Q: What is the target, and where does the binder sit?

A: The target is a lipase family protein from Mycobacteriales. The binder, a nanobody, is modeled against a patch of helices and neighboring loops. Every complex here is a computed structure, and every binding outcome is a prediction drawn from it rather than a measurement.

Q: These are the sequences, numbered sequentially along each chain rather than by an antibody scheme.

Target: MTDFQGTEAPGRLPYLQPIPQAHAVLDAARAAISVGAVDRRAPVGIWGYSQGGGAAAAAAEQAKSYAPELNIRGSVVGAPPTNPARTMMFNEGKLAAGVIGYFVNGVRAEYPQLAPKIDAKLNSQGRDFLRKTAGECLVGSVVGHYFRSTKGMTVSGRPLIEELASDPEINSVFQSFVMGRTAPSHPVLLMQNVNDDVVPADDANATADAWKRGGTNVARANINTPSLPSIGHTVGLVTGNIAVNWLAGRLTQ

Starting nanobody: DVQLVESGGGLVQPGGSLRLSCAASGFVFSLYVMGWFRQAPGKEREFIGAINNGDGSTYYAISERGRFTISRDNSKNTLYLQMNSLRPEDTAVYYCAAKFFGTLPSSSEKDYSYWGQGTLVTVSS

Here is the predicted structure of the unmutated complex.
Amino acid sequence: MTDFQGTEAPGRLPYLQPIPQAHAVLDAARAAISVGAVDRRAPVGIWGYSQGGGAAAAAAEQAKSYAPELNIRGSVVGAPPTNPARTMMFNEGKLAAGVIGYFVNGVRAEYPQLAPKIDAKLNSQGRDFLRKTAGECLVGSVVGHYFRSTKGMTVSGRPLIEELASDPEINSVFQSFVMGRTAPSHPVLLMQNVNDDVVPADDANATADAWKRGGTNVARANINTPSLPSIGHTVGLVTGNIAVNWLAGRLTQ
Amino acid sequence: DVQLVESGGGLVQPGGSLRLSCAASGFVFSLYVMGWFRQAPGKEREFIGAINNGDGSTYYAISERGRFTISRDNSKNTLYLQMNSLRPEDTAVYYCAAKFFGTLPSSSEKDYSYWGQGTLVTVSS
């Protein structure tokens, strides 16, 4: 079981790690079948929002190769961070800047060979930031780090994500997280606020466009409300009835 | 400090050619998608095209396809716009812009974090 699915200590969570998250989602469906909770040909729907939207998107991409036995009828991906490093840069200096710490801690944990390279780019403030965010839940990170800039946390004075991406080995890992290269083989509904202030809607749209070019049936349900700090992102959660109705339709077909 | 400085603008006759340059500093140029925009007098700024940071693939506004070519030289931190067969309606201030890497080049101004001050191109007979 990956840290995404486990009860591991904070800081070991594979925050925005697409492949571990995809496997965890798909393995949960497998577990339900293996314990006899559902028929093994039962229709399966995938649904997630925000980080869970990223996990759902990754699971949709990996479903045919990793779990071809699952009868996946559709996926709903809500506000998905389909380019995690860009999502982190989008939050630089904004209300949810603490998620940058989550992301970097997750990369350090999942790729321990990169930890010396990451640590070499941090000053004392940056090391403190990673330590503190390793011990915080998502809510605590927003409260404790709102509007925080990471420029003061690196030796170079550049934003943390840009500094890390300047290393070719770290950048290769960041690039491996970008979704859109594998078209899901089942219908997908993308749901988001076009004014989302935490997860950039244009990145998800670019991913959906790539999926469509690859043959995926992609539907979109957009909200267009004013973007206030965190409200633009959280307003997307109120569309749960659209997600449920769409997915219920897929599961009965 | 981030700087994007356009150069190469000026007066040119219809049918002529110009090559614009954009010198970049203060950020890791090779990590950014680079774009060209222009703004004619009294008009909104419009997208011309962009070039990806990775494979160097380009994307152009349909109306500009075939006359304009975008290229970049990461060793010189420089973006280029080659403009051929210029027309009076190409008269505008030309801007370069930078966006931290993405899946695809974007035509939306909101996605670009860094902007140059612009260089004026006048096409007049």
């Amino acid at each position: 079981m990956t840290d995404f699915q486990g009860t591991e200590a904070p800081g070991r969570l594979p925050y925005l790690q697409p492949i571990p998250q995809a496997h965890a989602v798909l393995d949960a469906a497998r577990a339900a079948i293996s314990v006899g909770a559902v028929d093994r040909r039962a229709p399966v729907g995938i649904w997630g929002y925000s980080q869970g939207g990223g996990a759902a998107a990754a699971a949709a991409e990996q479903a045919k190769s990793y779990a071809p036995e699952l009868n996946i009828r559709g996926s709903v991906v809500g506000a998905p961070p389909t380019n995690p490093a860009r999502t982190m840069m989008f939050n630089e200096g904004k209300l949810a800047a603490g998620v940058i710490g989550y992301f970097v801690n997750g990369v350090r944990a999942e790729y321990p060979q990169l930890a010396p390279k990451i640590d070499a780019k941090l000053n004392s403030q940056g090391r403190d930031f990673l330590r503190k965010t390793a011990g915080e839940c998502l809510v605590g990170s927003v409260v404790g780090h709102y509007f925080r800039s990471t420029k003061g946390m690196t030796v170079s004075g550049r934003p943390l994500i840009e500094e890390l991406a300047s290393d070719p080995e770290i950048n290769s890992v960041f690039q491996s997280f970008v979704m859109g290269r594998t078209a899901p083989s089942h219908p997908v509904l993308l749901m988001q606020n076009v004014n989302d202030d935490v997860v950039p809607a244009d990145d998800a749209n670019a991913t959906a466009d790539a999926w469509k070019r690859g043959g995926t049936n992609v539907a979109r349900a957009n909200i267009n409300t004013p973007s206030l700090p965190s409200i633009g992102h959280t307003v997307g959660l109120v569309t749960g009835n659209i997600a449920v109705n769409w997915l219920a339709g897929r599961l009965t077909q | 400090d981030v700087q994007l400085v356009e150069s190469g603008g000026g007066l040119v006759q219809p049918g002529g050619s110009l090559r614009l340059s954009c010198a970049a500093s203060g950020f890791v140029f090779s990590l950014y998608v680079m774009g060209w925009f222009r703004q004619a007098p009294g008009k909104e700024r419009e997208f011309i095209g962009a070039i990806n940071n990775g494979d160097g693939s380009t994307y152009y506004a349909i109306s500009e396809r075939g006359r304009f070519t975008i290229s970049r030289d990461n060793s010189k931190n420089t973006l280029y716009l080659q403009m051929n067969s210029l027309r009076p309606e190409d008269t505008a201030v030309y801007y370069c812009a930078a966006k931290f890497f993405g899946t695809l080049p974007s035509s939306s101004e909101k996605d670009y974090s860094y902007w140059g001050q612009g260089t004026l191109v006048t096409v007049s007979s």

What do F27→N and V28→L do in the binder's CDR1?

A: Predicted affinity is far lower. Originally, F27 grazes target E162, while V28 rests against target R158 and E162 and makes a backbone hydrogen bond to E162. The variant cannot be placed reliably, so its contacts offer no explanation. The start remains the working design.

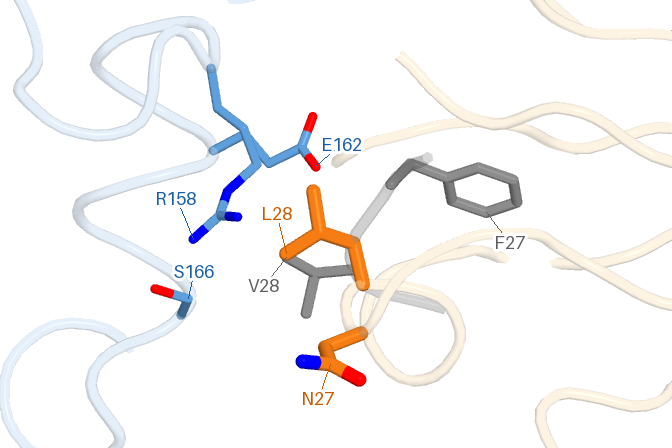
V28→L and F27→N are overlaid on the earlier pose near target R158, E162 and S166, with old side chains gray, new ones orange and target residues blue. Here and below, any dashes link polar atoms that lie close in one sampled model; the discussion ignores those that don't recur across predictions.

Q: What about V28→T, with L104→H in CDR3?

A: Predicted affinity is about level, and neither mutation is kept. Threonine preserves the backbone bond and adds hydrogen bonds to target R158 and E162, while histidine lies against target A206 as leucine does. The new bonds may only repay the cost of taking polar groups out of water.

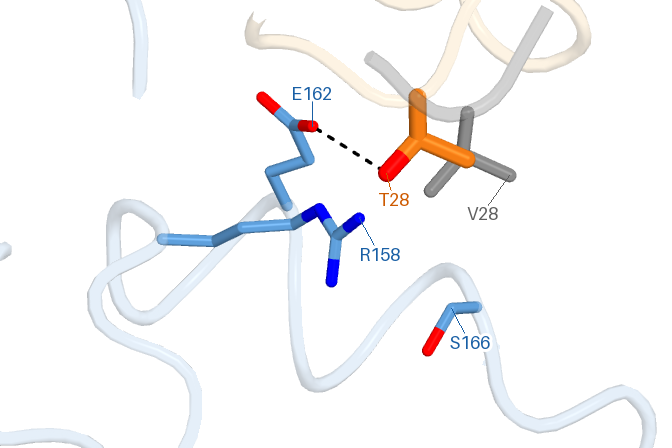
V28→T is shown beside target R158, E162 and S166.

Q: And Y32→N, T103→S and L104→K together?

A: They are predicted to diminish binding sharply and are dropped. In the working design, Y32 presses against target E162 and hydrogen-bonds to it, T103 skims target N83 and V178, and L104 meets target A206. Asparagine may be too short to replace tyrosine, but the variant has no dependable pose to confirm that.

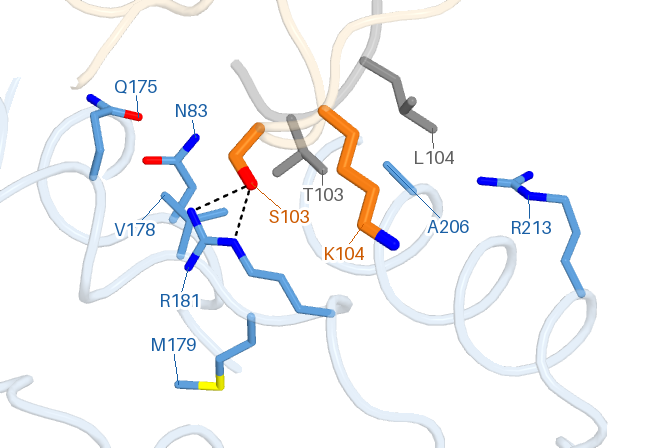
T103→S and L104→K appear with target N83, V178, R181 and A206.

Q: How does T103→E with L104→S fare?

A: Predicted affinity is higher, making this the working design. Where threonine makes only glancing contact, E103 leans on target V178 and forms a salt bridge with target R181. The smaller S104 hardly reaches target A206, and binder D111 gains a backbone hydrogen bond to target R86. The charge pairing may help, though neither mutation is tested alone.

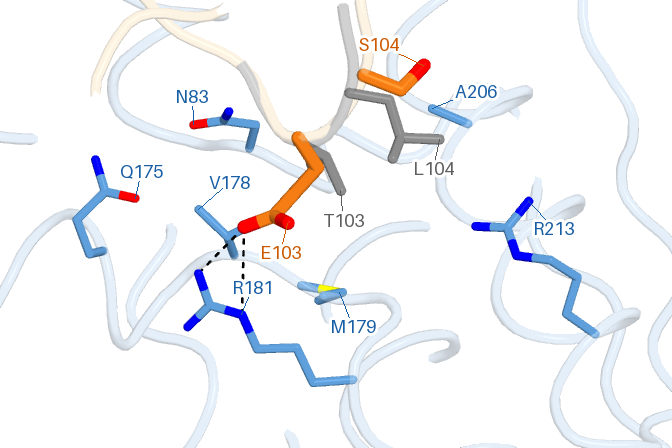
T103→E and L104→S are drawn near target V178, R181 and A206.

Q: What happens with F27→R and F100→V?

A: Predicted affinity is much lower, so both phenylalanines stay. F27 has little target contact, but F100, in CDR3, nestles among target A85, R86, M89, I161, E162 and A165. Valine probably cannot fill that largely nonpolar space, although no trustworthy pose emerges and the arginine could also contribute.

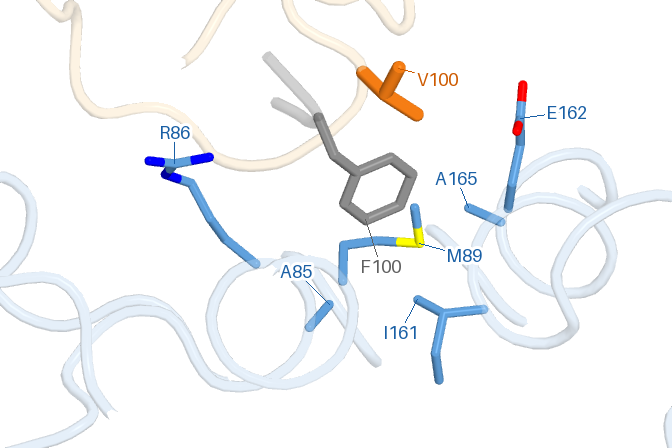
F100→V is shown among target A85, R86, M89, I161, E162 and A165.

Q: What about V28→I and V33→A?

A: This pair is predicted to boost binding and joins the working design. I28 keeps valine's contacts with target R158 and E162, and position 33 has no consistent target contact before or after. Binder L31 now touches target E162, while binder D111 gains packing against target D202 and loses its backbone bond to target R86. The loops may settle differently, but the contacts give no clear cause.

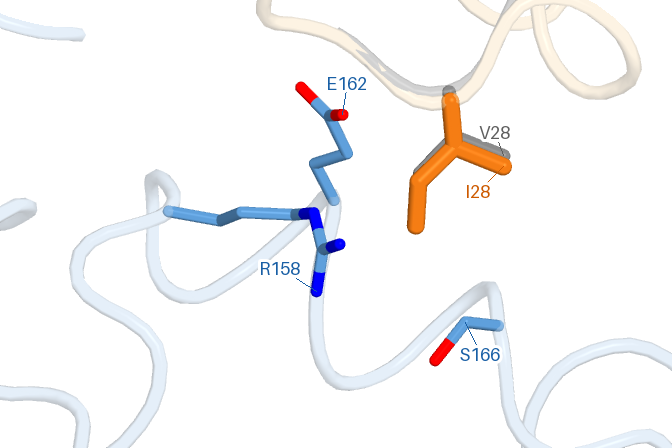
V28→I appears beside target R158, E162 and S166.

Q: How do F27→M, Y32→F and K99→A compare?

A: Predicted affinity is far lower, and the variant is set aside. F32 still lies against target E162 but lacks the hydroxyl for the hydrogen bond. M27 merely brushes E162, like its predecessor, and A99 gives up most of lysine's contact with target R86. Binder L31 and D111 also lose packing. The missing hydroxyl is a plausible cause, though not an isolated one.

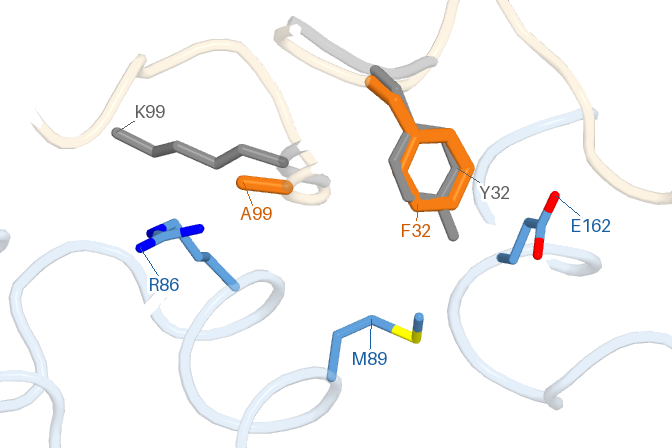
Y32→F and K99→A are drawn with target R86, M89 and E162.

Q: And I28→H with D111→S?

A: Predicted affinity hardly moves, so the working design stands. H28 keeps its hold on target E162, trades packing against target R158 for S166, and hydrogen-bonds to target E163. Binder G26 gains a backbone bond to R158. Aspartate 111 forms a salt bridge with target R86 but sits near the acidic target D202 and D203; serine hydrogen-bonds to D202 instead. Losing both an attraction and a repulsion may even out.

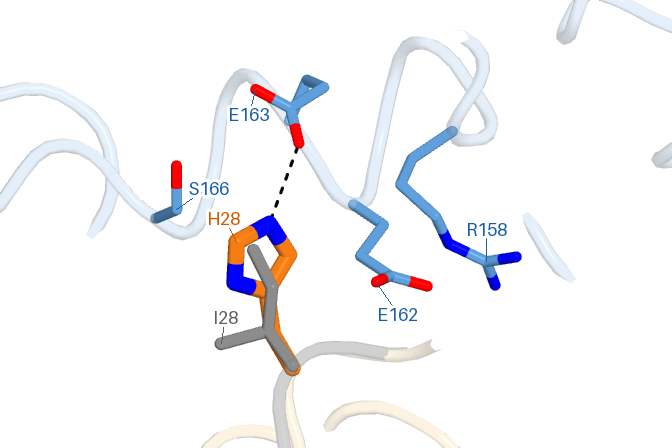
I28→H is shown near target R158, E162, E163 and S166.

Q: What do F27→Y and G102→V do?

A: They are predicted to diminish binding and are not kept. Before and after, position 27 only grazes target E162, and position 102 target R86. Binder K99 even gains a salt bridge with target D203, and binder F101 gains packing against target N83, so contacts do not explain the decline. Perhaps the loop needs glycine's flexibility.

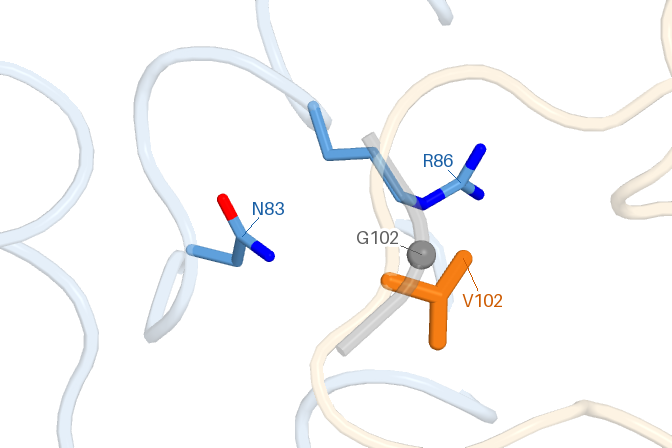
G102→V appears with target N83 and R86.

Q: What about S108→N, K110→R and D111→E?

A: Predicted affinity is essentially unchanged, and none is carried forward. N108 loses serine's hydrogen bond to target D202, while R110 bonds to target N195 instead of the backbone of target V194. The longer E111 keeps the salt bridge to target R86 and reaches target F90 and P200, but remains near the same negative charges. Binder E103 also slips off target V178, so gains and losses may cancel.

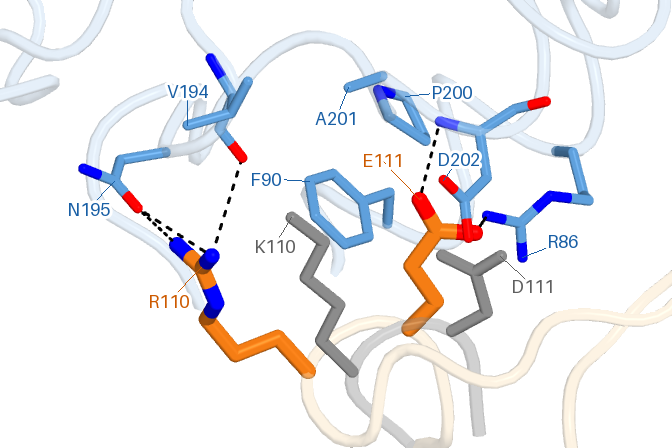
D111→E and K110→R are shown with target R86, F90, V194, N195, P200 and D202.

Q: How does the variant with Y32→I, K99→Q and F100→W fare?

A: Its predicted affinity is far lower, and it is discarded. It has no reliable pose to compare with Y32's bond to target E162, K99's contact with target R86 or F100's broad packing. Isoleucine cannot supply that bond, and tryptophan may be too bulky for the space around target M89 and I161.

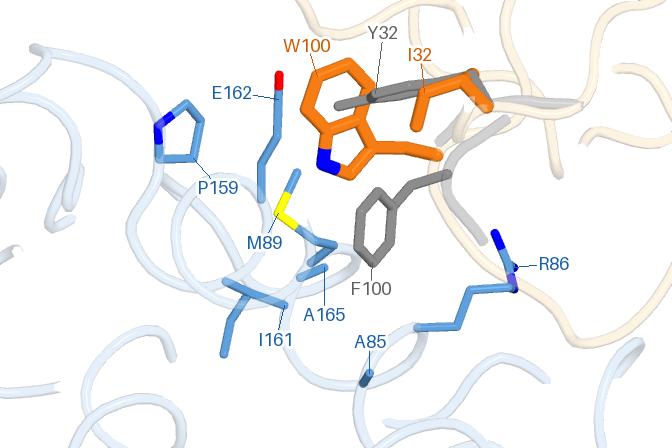
F100→W and Y32→I are overlaid on the earlier pose near target R86, M89, I161 and E162.

Q: And L31→I with F101→I?

A: They are predicted to diminish binding greatly, leaving the working design as it is. I31 retains leucine's contacts with target E162, A165 and S166. F101, however, spreads over target A85, N171, F174 and Q175 and makes a backbone hydrogen bond to target N83, whereas I101 only skims the surface. Binder E103 also loses its salt bridge. Removing the broad aromatic ring looks the likelier cause.

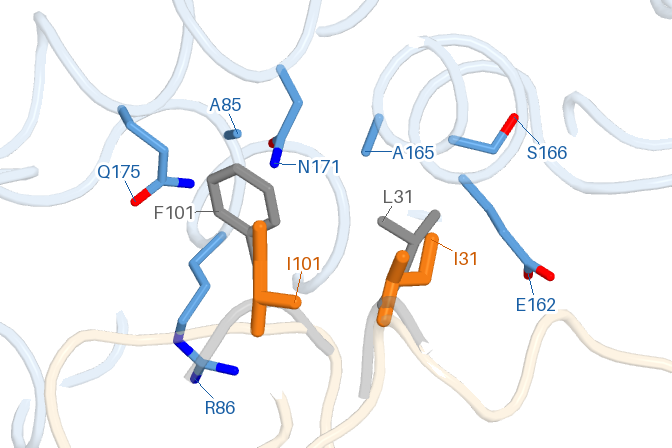
F101→I and L31→I are drawn with target A85, E162, A165, S166, N171 and Q175.

Q: What happens with L31→S and Y32→N?

A: Predicted affinity is much lower, and neither is adopted. S31 exchanges leucine's packing for a hydrogen bond to target N171, and N32 loses tyrosine's grip on target E162 without finding a steady partner. The nanobody shifts, moving its I28 from target R158 and E162 to S166 and P168. The larger side chains probably help hold CDR1 in place along the helix.

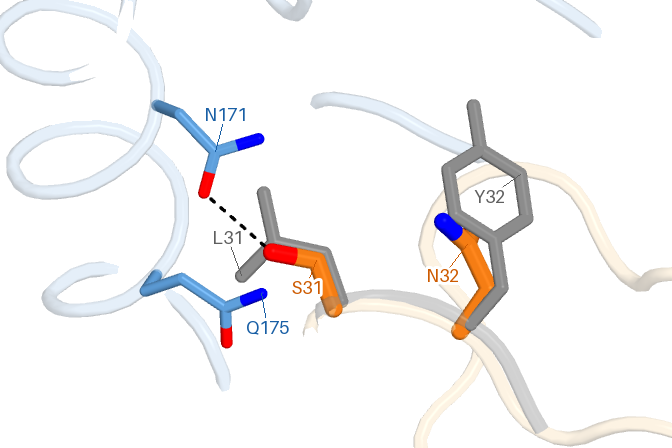
L31→S and Y32→N appear near target N171 and Q175, with the old binder overlaid on the new pose.

Q: What about K99→G, E103→T and K110→R?

A: Together they are predicted to boost binding, and they enter the working design. Glycine removes lysine's contact with target R86, and with it a close pair of positive charges. T103 rests on target N83, giving up target V178 and the R181 salt bridge. R110 moves its hydrogen bond from the backbone of target V194 to that of N195, and lies against N195 too. Binder D111 gains packing and a backbone bond with R86. Relief of repulsion may contribute, but alanine and glutamine also remove that charge in variants that fare poorly, so the accompanying mutations probably matter.

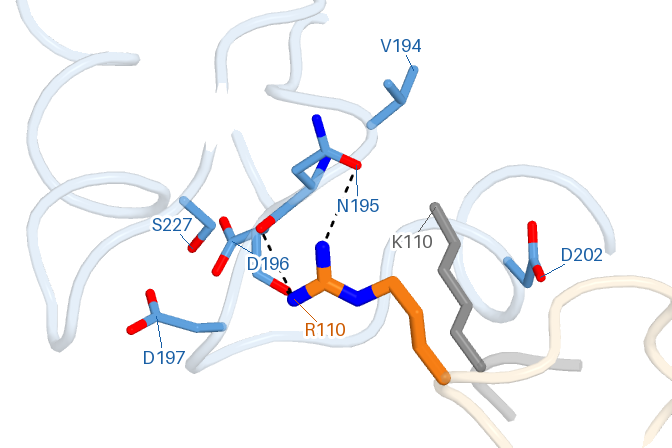
K110→R is shown beside target V194, N195, D196, D197 and D202.

Q: Which design is best overall?

A: This working design, carrying V28→I, V33→A, K99→G, L104→S and K110→R, with position 103 back at threonine. Its predicted affinity is far higher than the start's, and its interface is modeled with moderate confidence.

Its sequence is: DVQLVESGGGLVQPGGSLRLSCAASGFIFSLYAMGWFRQAPGKEREFIGAINNGDGSTYYAISERGRFTISRDNSKNTLYLQMNSLRPEDTAVYYCAAGFFGTSPSSSERDYSYWGQGTLVTVSS

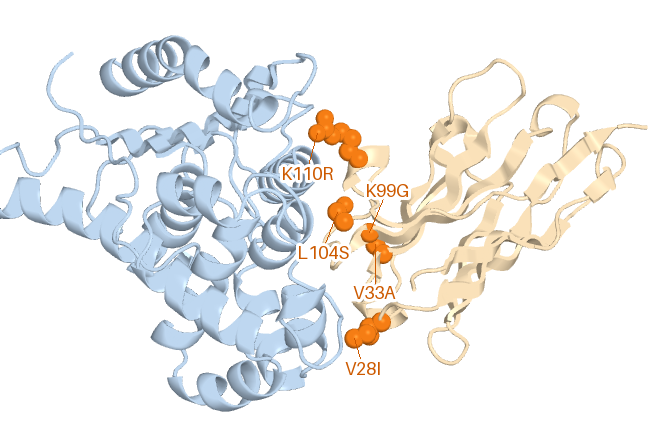
The whole final complex shows the target in pale blue and the binder in pale orange, with side chains that differ from the start as orange spheres.

Q: What does this target want from a binder?

A: The predictions favor two phenylalanines in CDR3: F100 among target A85, M89, I161 and A165, and F101 against target A85, F174 and Q175. In CDR1, they favor Y32 hydrogen-bonding to target E162 and a nonpolar L31 against target A165 and S166. Binder position 28 is more permissive, with valine, isoleucine, threonine and histidine all keeping the backbone bond to E162. On the polar side, the best design pairs D111 with target R86, R110 with target N195 and S106 with target D202, and leaves position 99 uncharged.

They disfavor variants that resize F100, remove the ring of F101, strip the hydroxyl from Y32 or put small polar residues at 31 and 32. Variants replacing binder F27 also fare poorly, despite its slight contact. Because the mutations all come in groups, each of these preferences remains an inference.